Client: How does this 64-residue minibinder sit on its target, a pyridoxamine 5'-phosphate oxidase N-terminal domain-containing protein from the Parcubacteria group?

Target: MDQSIIDQIIKAEARALASVGPHGVNVVPVSVVSVQNNQIHLYNFFMGKTVENFLAEPLVALACWKGLEGIQIKATAAYIEDGELFDAAKTEMLVRFPDRTLSGVIVLTPTHVYDISADKARAGKVIV

Starting design: GEFDFDFFDFNLSDADEDSPEFKELYKAVAAQQAAASKNGGYDPEAVEYFLRILLNIAKDLKSQ

Computed backbone of the complex, before any changes:
Amino acid sequence: MDQSIIDQIIKAEARALASVGPHGVNVVPVSVVSVQNNQIHLYNFFMGKTVENFLAEPLVALACWKGLEGIQIKATAAYIEDGELFDAAKTEMLVRFPDRTLSGVIVLTPTHVYDISADKARAGKVIV
Amino acid sequence: GEFDFDFFDFNLSDADEDSPEFKELYKAVAAQQAAASKNGGYDPEAVEYFLRILLNIAKDLKSQ
């Protein structure tokens, strides 16, 4: 994954994850993110329908934007709710958010990245 | 910074701009953007634009 794309994910002012599945179209705002091994990690505290959607239909989309510049990342989603990755994430998240319980880690493997900036000359262009 | 606005999944299957679900998503995203901005504000045009893009993204996922 290109470093400029990683920067747009991490430094975004807003992010939202879109899914389609047994619960129809569901969107969830995402404020906590990390990037590891060319995969995007999201942290599930309160999601329900979104998880059920991507467990049934793994293709999801993450939008990340700052001002009028943004990207869409299409990805396959996996859900990790035990093991070393989960235990480490749970420990870290409990330190950062002591009033929350981590239900799982969502691991996104990007397949395509699109420029969705409001500048019409760039909107919808494939970056990768 | 570390605000988490992931309290609710927003079902947009039959939603339009007047739906309670869309309005709550708008508020959540606007608050997220304002908290992250150095100026403490958000751009209503940006929030509206990217939420419309998200609805189109969801339709595209459905056609995959």
């Amino acid at each position: 994954m290109d470093q400029s794309i990683i920067d747009q994910i991490i430094k975004a002012e807003a992010r939202a994850l879109a899914s389609v599945g047994p619960h129809g179209v569901n969107v969830v705002p995402v404020s906590v993110v990390s990037v590891q091994n060319n995969q995007i990690h999201l942290y599930n505290f309160f999601m329900g329908k979104t998880v059920e959607n991507f467990l049934a239909e793994p293709l999801v989309a993450l939008a990340c934007w700052k001002g009028l510049e943004g990207i869409q990342i299409k990805a396959t989603a996996a859900y990790i709710e035990d093991g070393e990755l989960f235990d480490a994430a749970k420990t870290e998240m409990l330190v950062r958010f002591p009033d929350r319980t981590l239900s799982g880690v969502i691991v996104l493997t990007p397949t395509h990245v699109y420029d969705i900036s409001a500048d019409k000359a760039r909107a919808g262009k494939v970056i990768v | 910074g570390e605000f988490d606005f992931d309290f609710f999944d927003f079902n947009l299957s039959d939603a339009d701009e007047d739906s309670p679900e869309f309005k709550e998503l708008y508020k959540a995203v606007a608050a997220q953007q304002a908290a992250a901005s150095k100026n403490g504000g958000y751009d209503p045009e940006a929030v509206e634009y990217f939420l419309r893009i998200l609805l189109n993204i969801a339709k595209d996922l459905k056609s995959q």

Consultant: The binder's opening loop pairs backbones with the target strand at Val25 and Val27, while binder Asp9 hydrogen-bonds to the target's Gly48–Thr50 backbone. Two helices cover the target's sheet, with binder Val29, Phe50 and Leu54 against target Trp65. All structures and binding changes here are computed, not measured.

Client: Is p.Gln32Ala + p.Tyr49Gly expected to keep, gain or lose binding?

Consultant: Likely to lose a great deal. The mutations remove side chains that hydrogen-bond to the target backbone, Gln32 at Arg15 and Tyr49 at Ile116 and Ser117. No reliable placement emerges, and their effects cannot be separated.

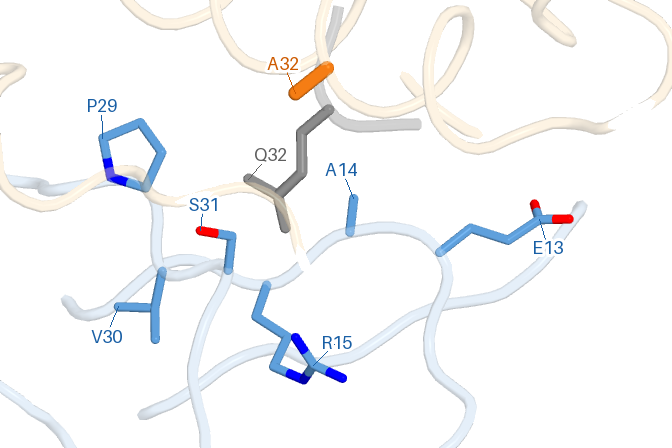
Binder p.Gln32Ala near target Ala14, Arg15 and Ser31, with the old side chain gray, the new orange and target residues blue. These views use one predicted model apiece and draw its polar contacts as dashes; a bond that most other predictions lack is treated as absent in the text.

Client: True or false: p.Gln33Val + p.Phe50Thr would favor binding.

Consultant: False; predicted binding falls, and the pose is uncertain. Valine cannot reproduce Gln33's hydrogen bonds to target Glu13 and Trp65, and threonine probably underfills Phe50's place among target Trp65, Leu68 and Ile116.

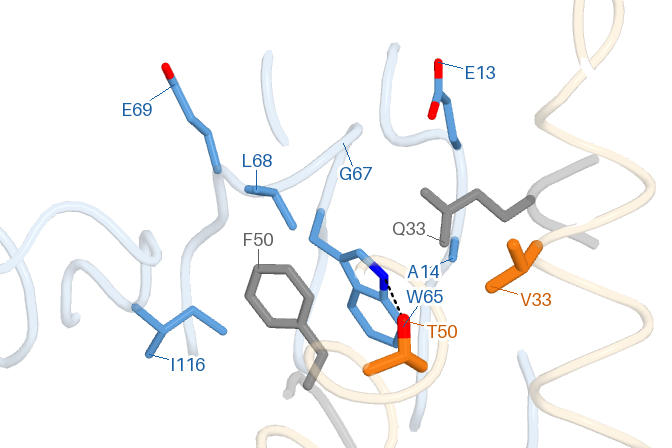
Binder p.Gln33Val + p.Phe50Thr near target Glu13, Trp65 and Leu68.

Client: Is binding impaired by p.Asp9Ala + p.Asn11Asp?

Consultant: Yes, in the prediction. Ala9 gives up the hydrogen bonds to target Gly48, Lys49 and Thr50, plausibly the main cost. Binder position 11 trades its bond with target His23 for a backbone bond to Asn26.

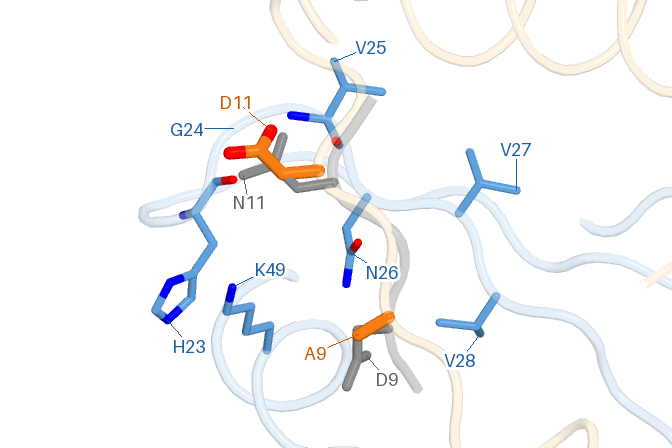
Binder p.Asp9Ala + p.Asn11Asp near target His23, Asn26 and Lys49.

Client: What is expected of p.Val29Tyr + p.Ala58Ile?

Consultant: A large predicted loss. Binder Val29 rests against target Trp65, and Ala58 against target Val25. Bulkier replacements may crowd these spots, but there is no dependable pose to confirm it.

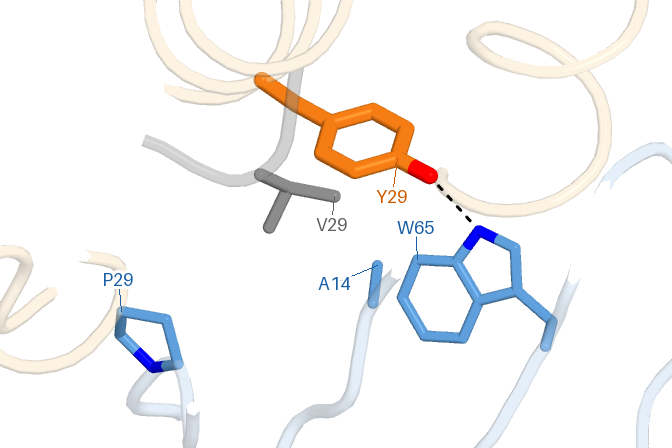
Binder p.Val29Tyr near target Ala14, Pro29 and Trp65.

Client: True or false: p.Phe7Tyr + p.Asn11Asp would favor binding.

Consultant: True, as modelled, and this design becomes the current lead. Where Phe7 touched target Phe46, Tyr7 also reaches target Val30, Tyr43, Phe45 and Met47, and its hydroxyl bonds to the Ser31 and Val32 backbone. Asp11 exchanges the bond to target His23 for a salt bridge with Lys49. Either mutation could be responsible.

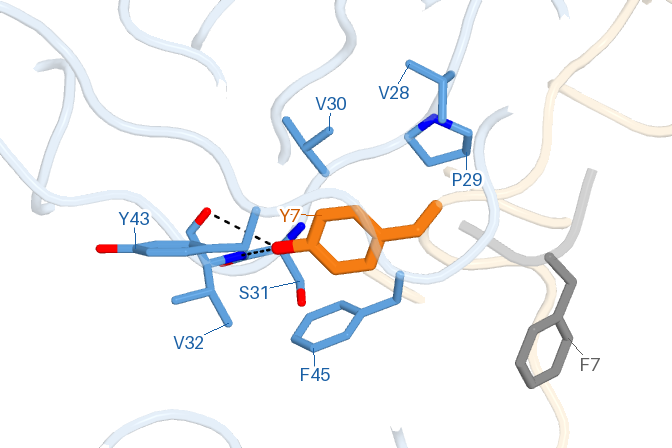
Binder p.Phe7Tyr near target Val30, Ser31, Val32 and Phe45.

Client: Would p.Asp9Gln + p.Ser13Ile + p.Ala58Gln keep, gain or lose binding?

Consultant: Likely to lose heavily, with no trustworthy pose. Gln9 removes the charge beside target Lys49, Ile13 lacks the hydroxyl that bonded to target His23 and Val25, and Gln58 adds polar bulk near target Val20.

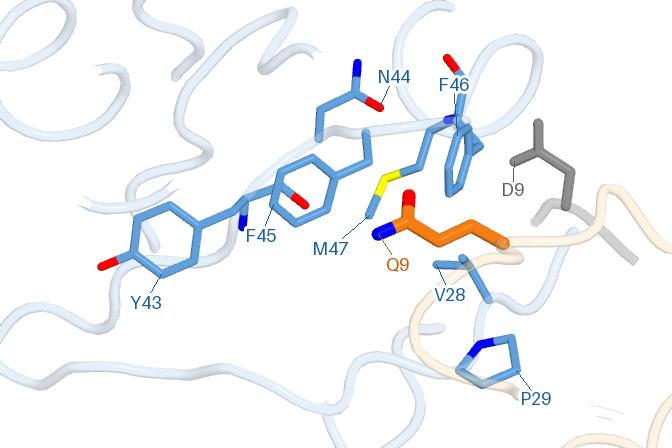
Binder p.Asp9Gln near target Val28, Phe46 and Met47.

Client: True or false: p.Asp6Glu + p.Tyr7Phe would improve on the current lead.

Consultant: False; predicted binding is about the same, so the lead stays. Glu6 drops Asp6's bonds to target Ser31 and meets Phe46, while Phe7 leaves tyrosine's network for target Pro29 and Ser31. The hydroxyl therefore seems dispensable, at least alongside Glu6.

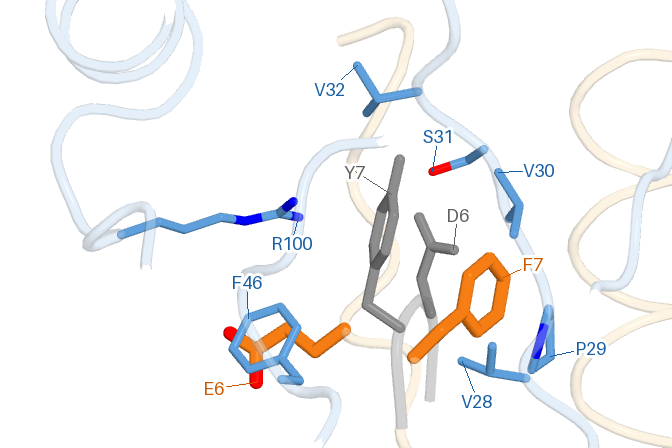
Binder p.Asp6Glu + p.Tyr7Phe near target Pro29, Ser31 and Phe46.

Client: Is binding impaired by p.Asp9Phe + p.Leu12Gln + p.Leu55Val?

Consultant: Yes, severely, by prediction. Phe9 loses the bonds to target Gly48–Thr50, and Gln12 loses leucine's pairing with target Val25 and packing against Val27. Binder Tyr7 sheds contacts too, suggesting a dislodged loop. Position 55 was marginal already.

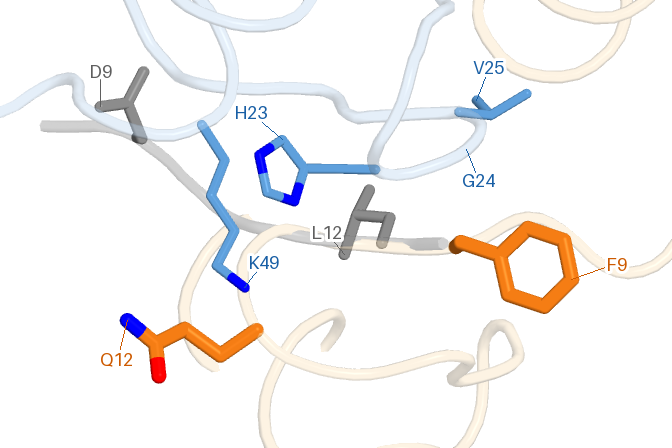
Binder p.Asp9Phe + p.Leu12Gln near target His23, Val25 and Lys49.

Client: How should p.Asp9Leu + p.Val47Ile fare?

Consultant: Expect much weaker binding. Leucine resembles aspartate in shape, but its side chain cannot hydrogen-bond and only grazes target Val28 and Met47. Binder position 47 brushes target Trp65 either way, so Leu9 is the likelier cause.

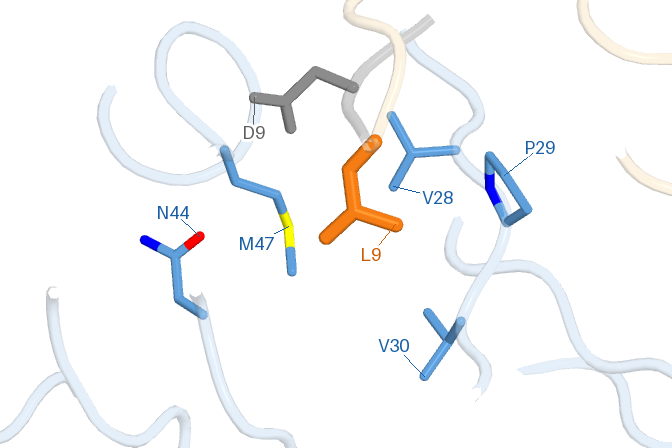
Binder p.Asp9Leu near target Val28 and Met47.

Client: True or false: p.Phe10Trp + p.Ala36Tyr + p.Leu54Tyr would favor binding.

Consultant: False; the model strongly disfavors it. Phe10 lay against target Pro29, Ala36 against target Glu13, and Leu54 on the target's Ala16, Ala18, Ala61 and Ala63. Larger aromatics may not fit, though the new arrangement is unresolved.

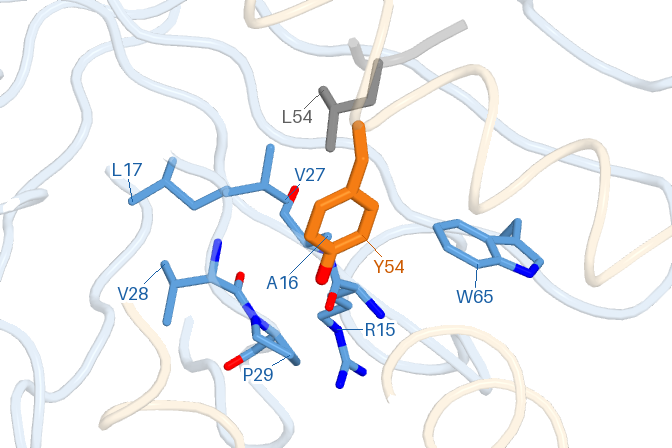
Binder p.Leu54Tyr near target Ala16, Val27 and Trp65.

Client: Does p.Ala28Arg + p.Tyr49Gly impair binding?

Consultant: No, it is predicted to be roughly preserved, and the current lead stays. Gly49 abandons target Ile116, Ser117 and Ala118, while Arg28, like alanine, hardly reaches target Pro29. The binder shifts, bringing its Glu45 to target Leu68 and its Ala46 to target Trp65, which may compensate. This casts suspicion on p.Gln32Ala in the earlier pairing.

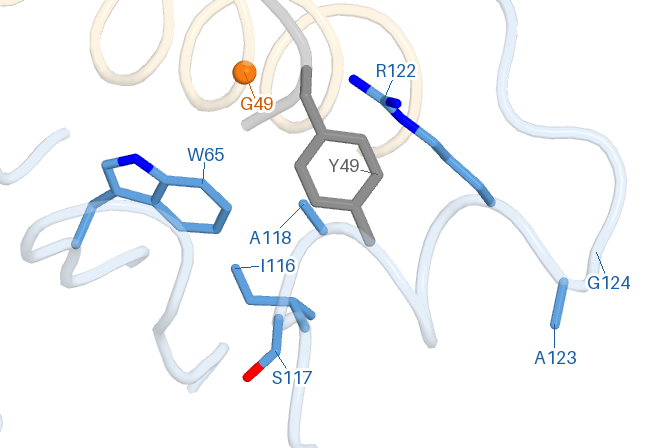
Binder p.Tyr49Gly near target Trp65, Ile116 and Ser117.

Client: Is p.Val29Trp + p.Phe50Asn expected to keep, gain or lose binding?

Consultant: Likely to lose it in part. Trp29 adds contact with target Ala14, Arg15 and Ala16, but Asn50 retains only target Trp65 from phenylalanine's broad patch. Binder Asp11 also loses its salt bridge. These losses may outweigh the added packing.

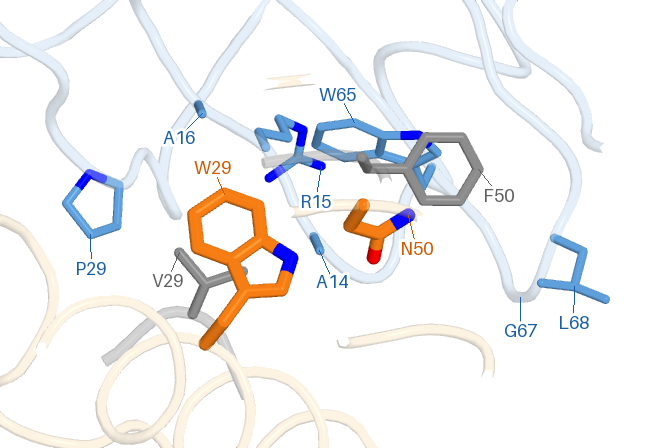
Binder p.Val29Trp + p.Phe50Asn near target Ala14, Trp65 and Leu68.

Client: True or false: p.Asp6Arg + p.Leu54Ile would favor binding.

Consultant: False; computed binding weakens. Arg6 gives up the bonds to target Ser31 for contact with Phe46, and Ile54 no longer reaches target Ala16. Binder Tyr7 also loses contacts, so loop rearrangement may contribute.

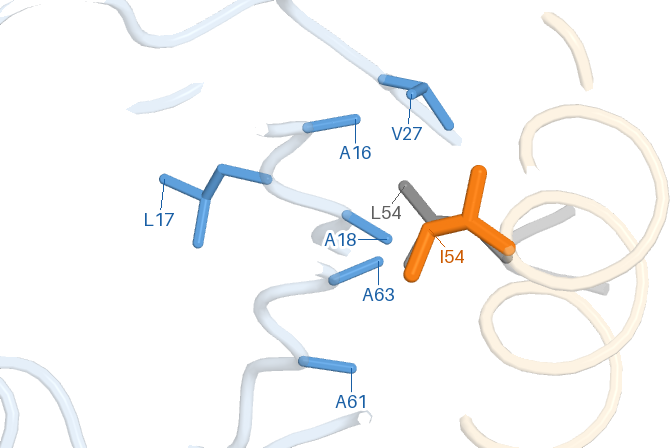
Binder p.Leu54Ile near target Ala16, Ala18, Ala61 and Ala63.

Client: Is binding impaired by p.Ser13Leu + p.Phe50Leu?

Consultant: Yes, greatly, in the model, which cannot place the binder convincingly. Leu13 lacks serine's hydroxyl for the target's His23 and Val25 backbone, and Leu50 presumably covers less around target Trp65 than the ring did.

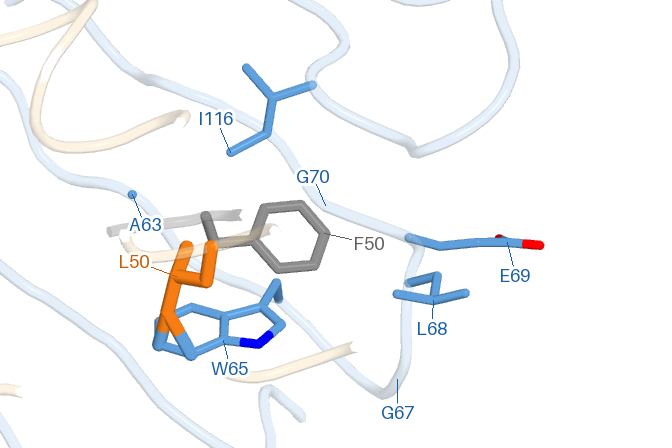
Binder p.Phe50Leu near target Trp65, Leu68 and Ile116.

Client: What is the expectation for p.Asp11Ala + p.Val47Tyr?

Consultant: A steep predicted loss. Ala11 cannot form the salt bridge to target Lys49, and Tyr47 puts a large ring where valine skimmed target Trp65. Without a credible pose, the cause stays open.

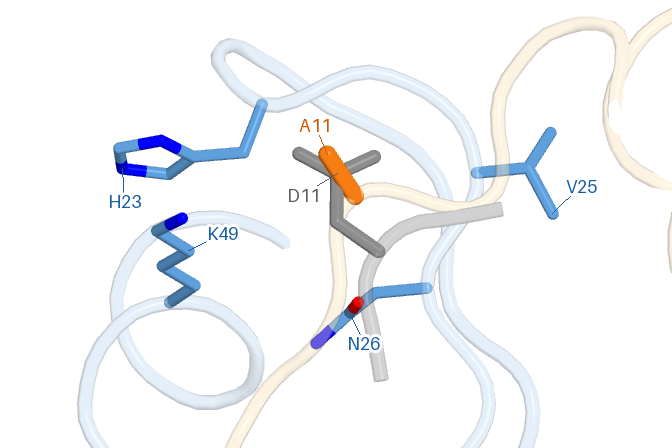
Binder p.Asp11Ala near target Asn26 and Lys49.

Client: True or false: p.Asp9Glu + p.Val29Met would favor binding.

Consultant: True, by prediction, and both mutations join the current lead. Glu9 keeps the bonds to target Gly48–Thr50 and adds contact with Val28; a carboxylate suits exposed backbone NH groups at a helix's start. Flexible Met29 keeps target Pro29 and Trp65 while reaching Ala14, Arg15 and Ala16. Both may help.

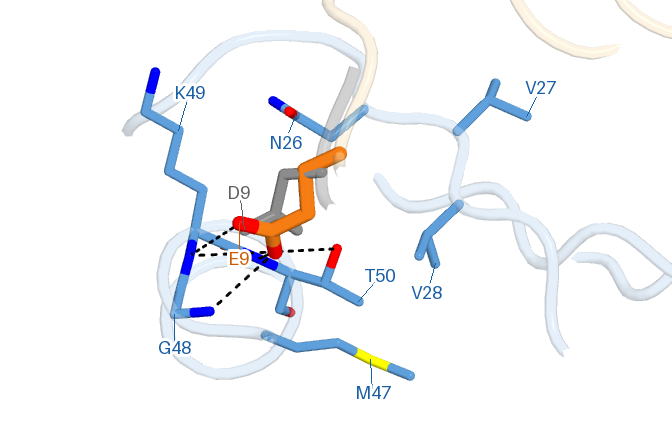
Binder p.Asp9Glu near target Val28, Gly48, Lys49 and Thr50.

Client: Does p.Phe3Glu + p.Phe8Lys impair binding?

Consultant: No, modelled binding is about level, and neither is carried forward. Glu3 touches target Ser31, where Phe3 had no stable partner. Binder position 8 only skirts target Val27–Pro29 either way, which may explain the tolerance.

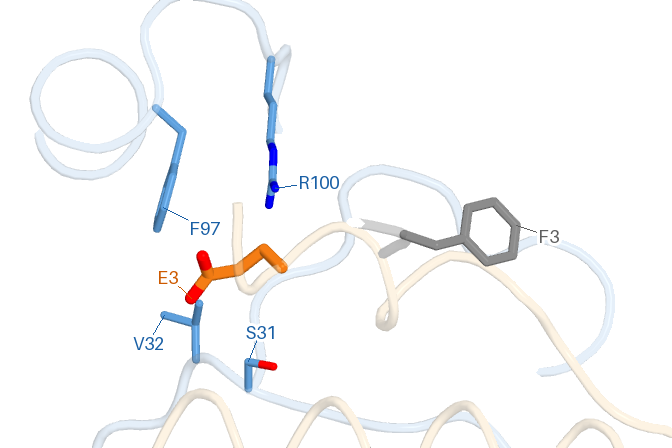
Binder p.Phe3Glu near target Ser31, Phe97 and Arg100.

Client: Would p.Phe3Glu + p.Asn39Asp + p.Gly41Lys keep, gain or lose binding?

Consultant: It is predicted to gain, and becomes the current lead. None of these loop positions holds a lasting target contact before or after. Binder Glu9 adds packing against target Gly48, but the contacts do not really explain the improvement.

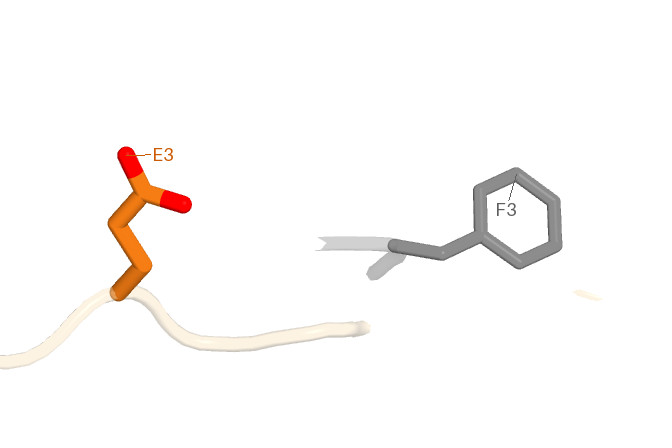
Binder p.Phe3Glu, with no target residue close enough to draw.

Client: Which design is best overall?

Consultant: That one, with a confidently modelled interface and far better predicted binding than the start. It carries p.Phe3Glu + p.Phe7Tyr + p.Asp9Glu + p.Asn11Asp + p.Val29Met + p.Asn39Asp + p.Gly41Lys.

Final design: GEEDFDYFEFDLSDADEDSPEFKELYKAMAAQQAAASKDGKYDPEAVEYFLRILLNIAKDLKSQ

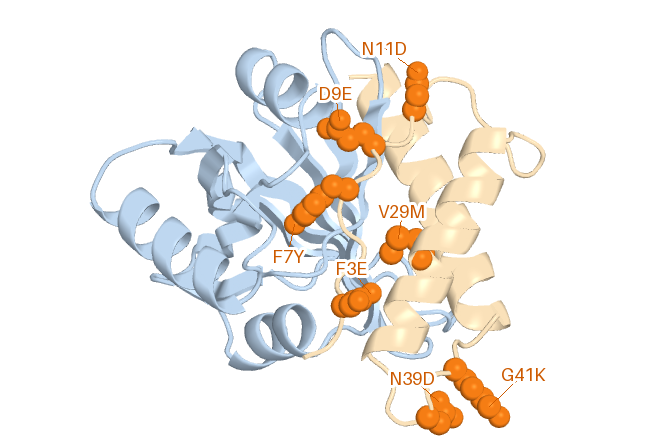
The final complex, with the target pale blue, the binder pale orange and side chains differing from the start as orange spheres.

Client: What does this target want from a binder?

Consultant: The predictions favor an acidic side chain at binder position 9, facing target Gly48–Thr50; every design with a neutral residue there fares worse. They favor keeping the loop's Phe10, Leu12 and Ser13 along target Val25–Pro29, with an aromatic at position 7. Binder Asp11 is retained, though its salt bridge is absent from the final interface.

On the helices, they favor Met29 and Phe50 around target Trp65, Leu54 and Leu61 on the target's nonpolar sheet, and Gln32 and Gln33 bonding to target Arg15 and Glu13. Binder Tyr49 appears replaceable in some settings.

They disfavor smaller residues at binder position 50, hydrophobic replacements for Ser13, and extra bulk at 54 or 58. Because the mutations come in combinations, each single-position preference remains an inference.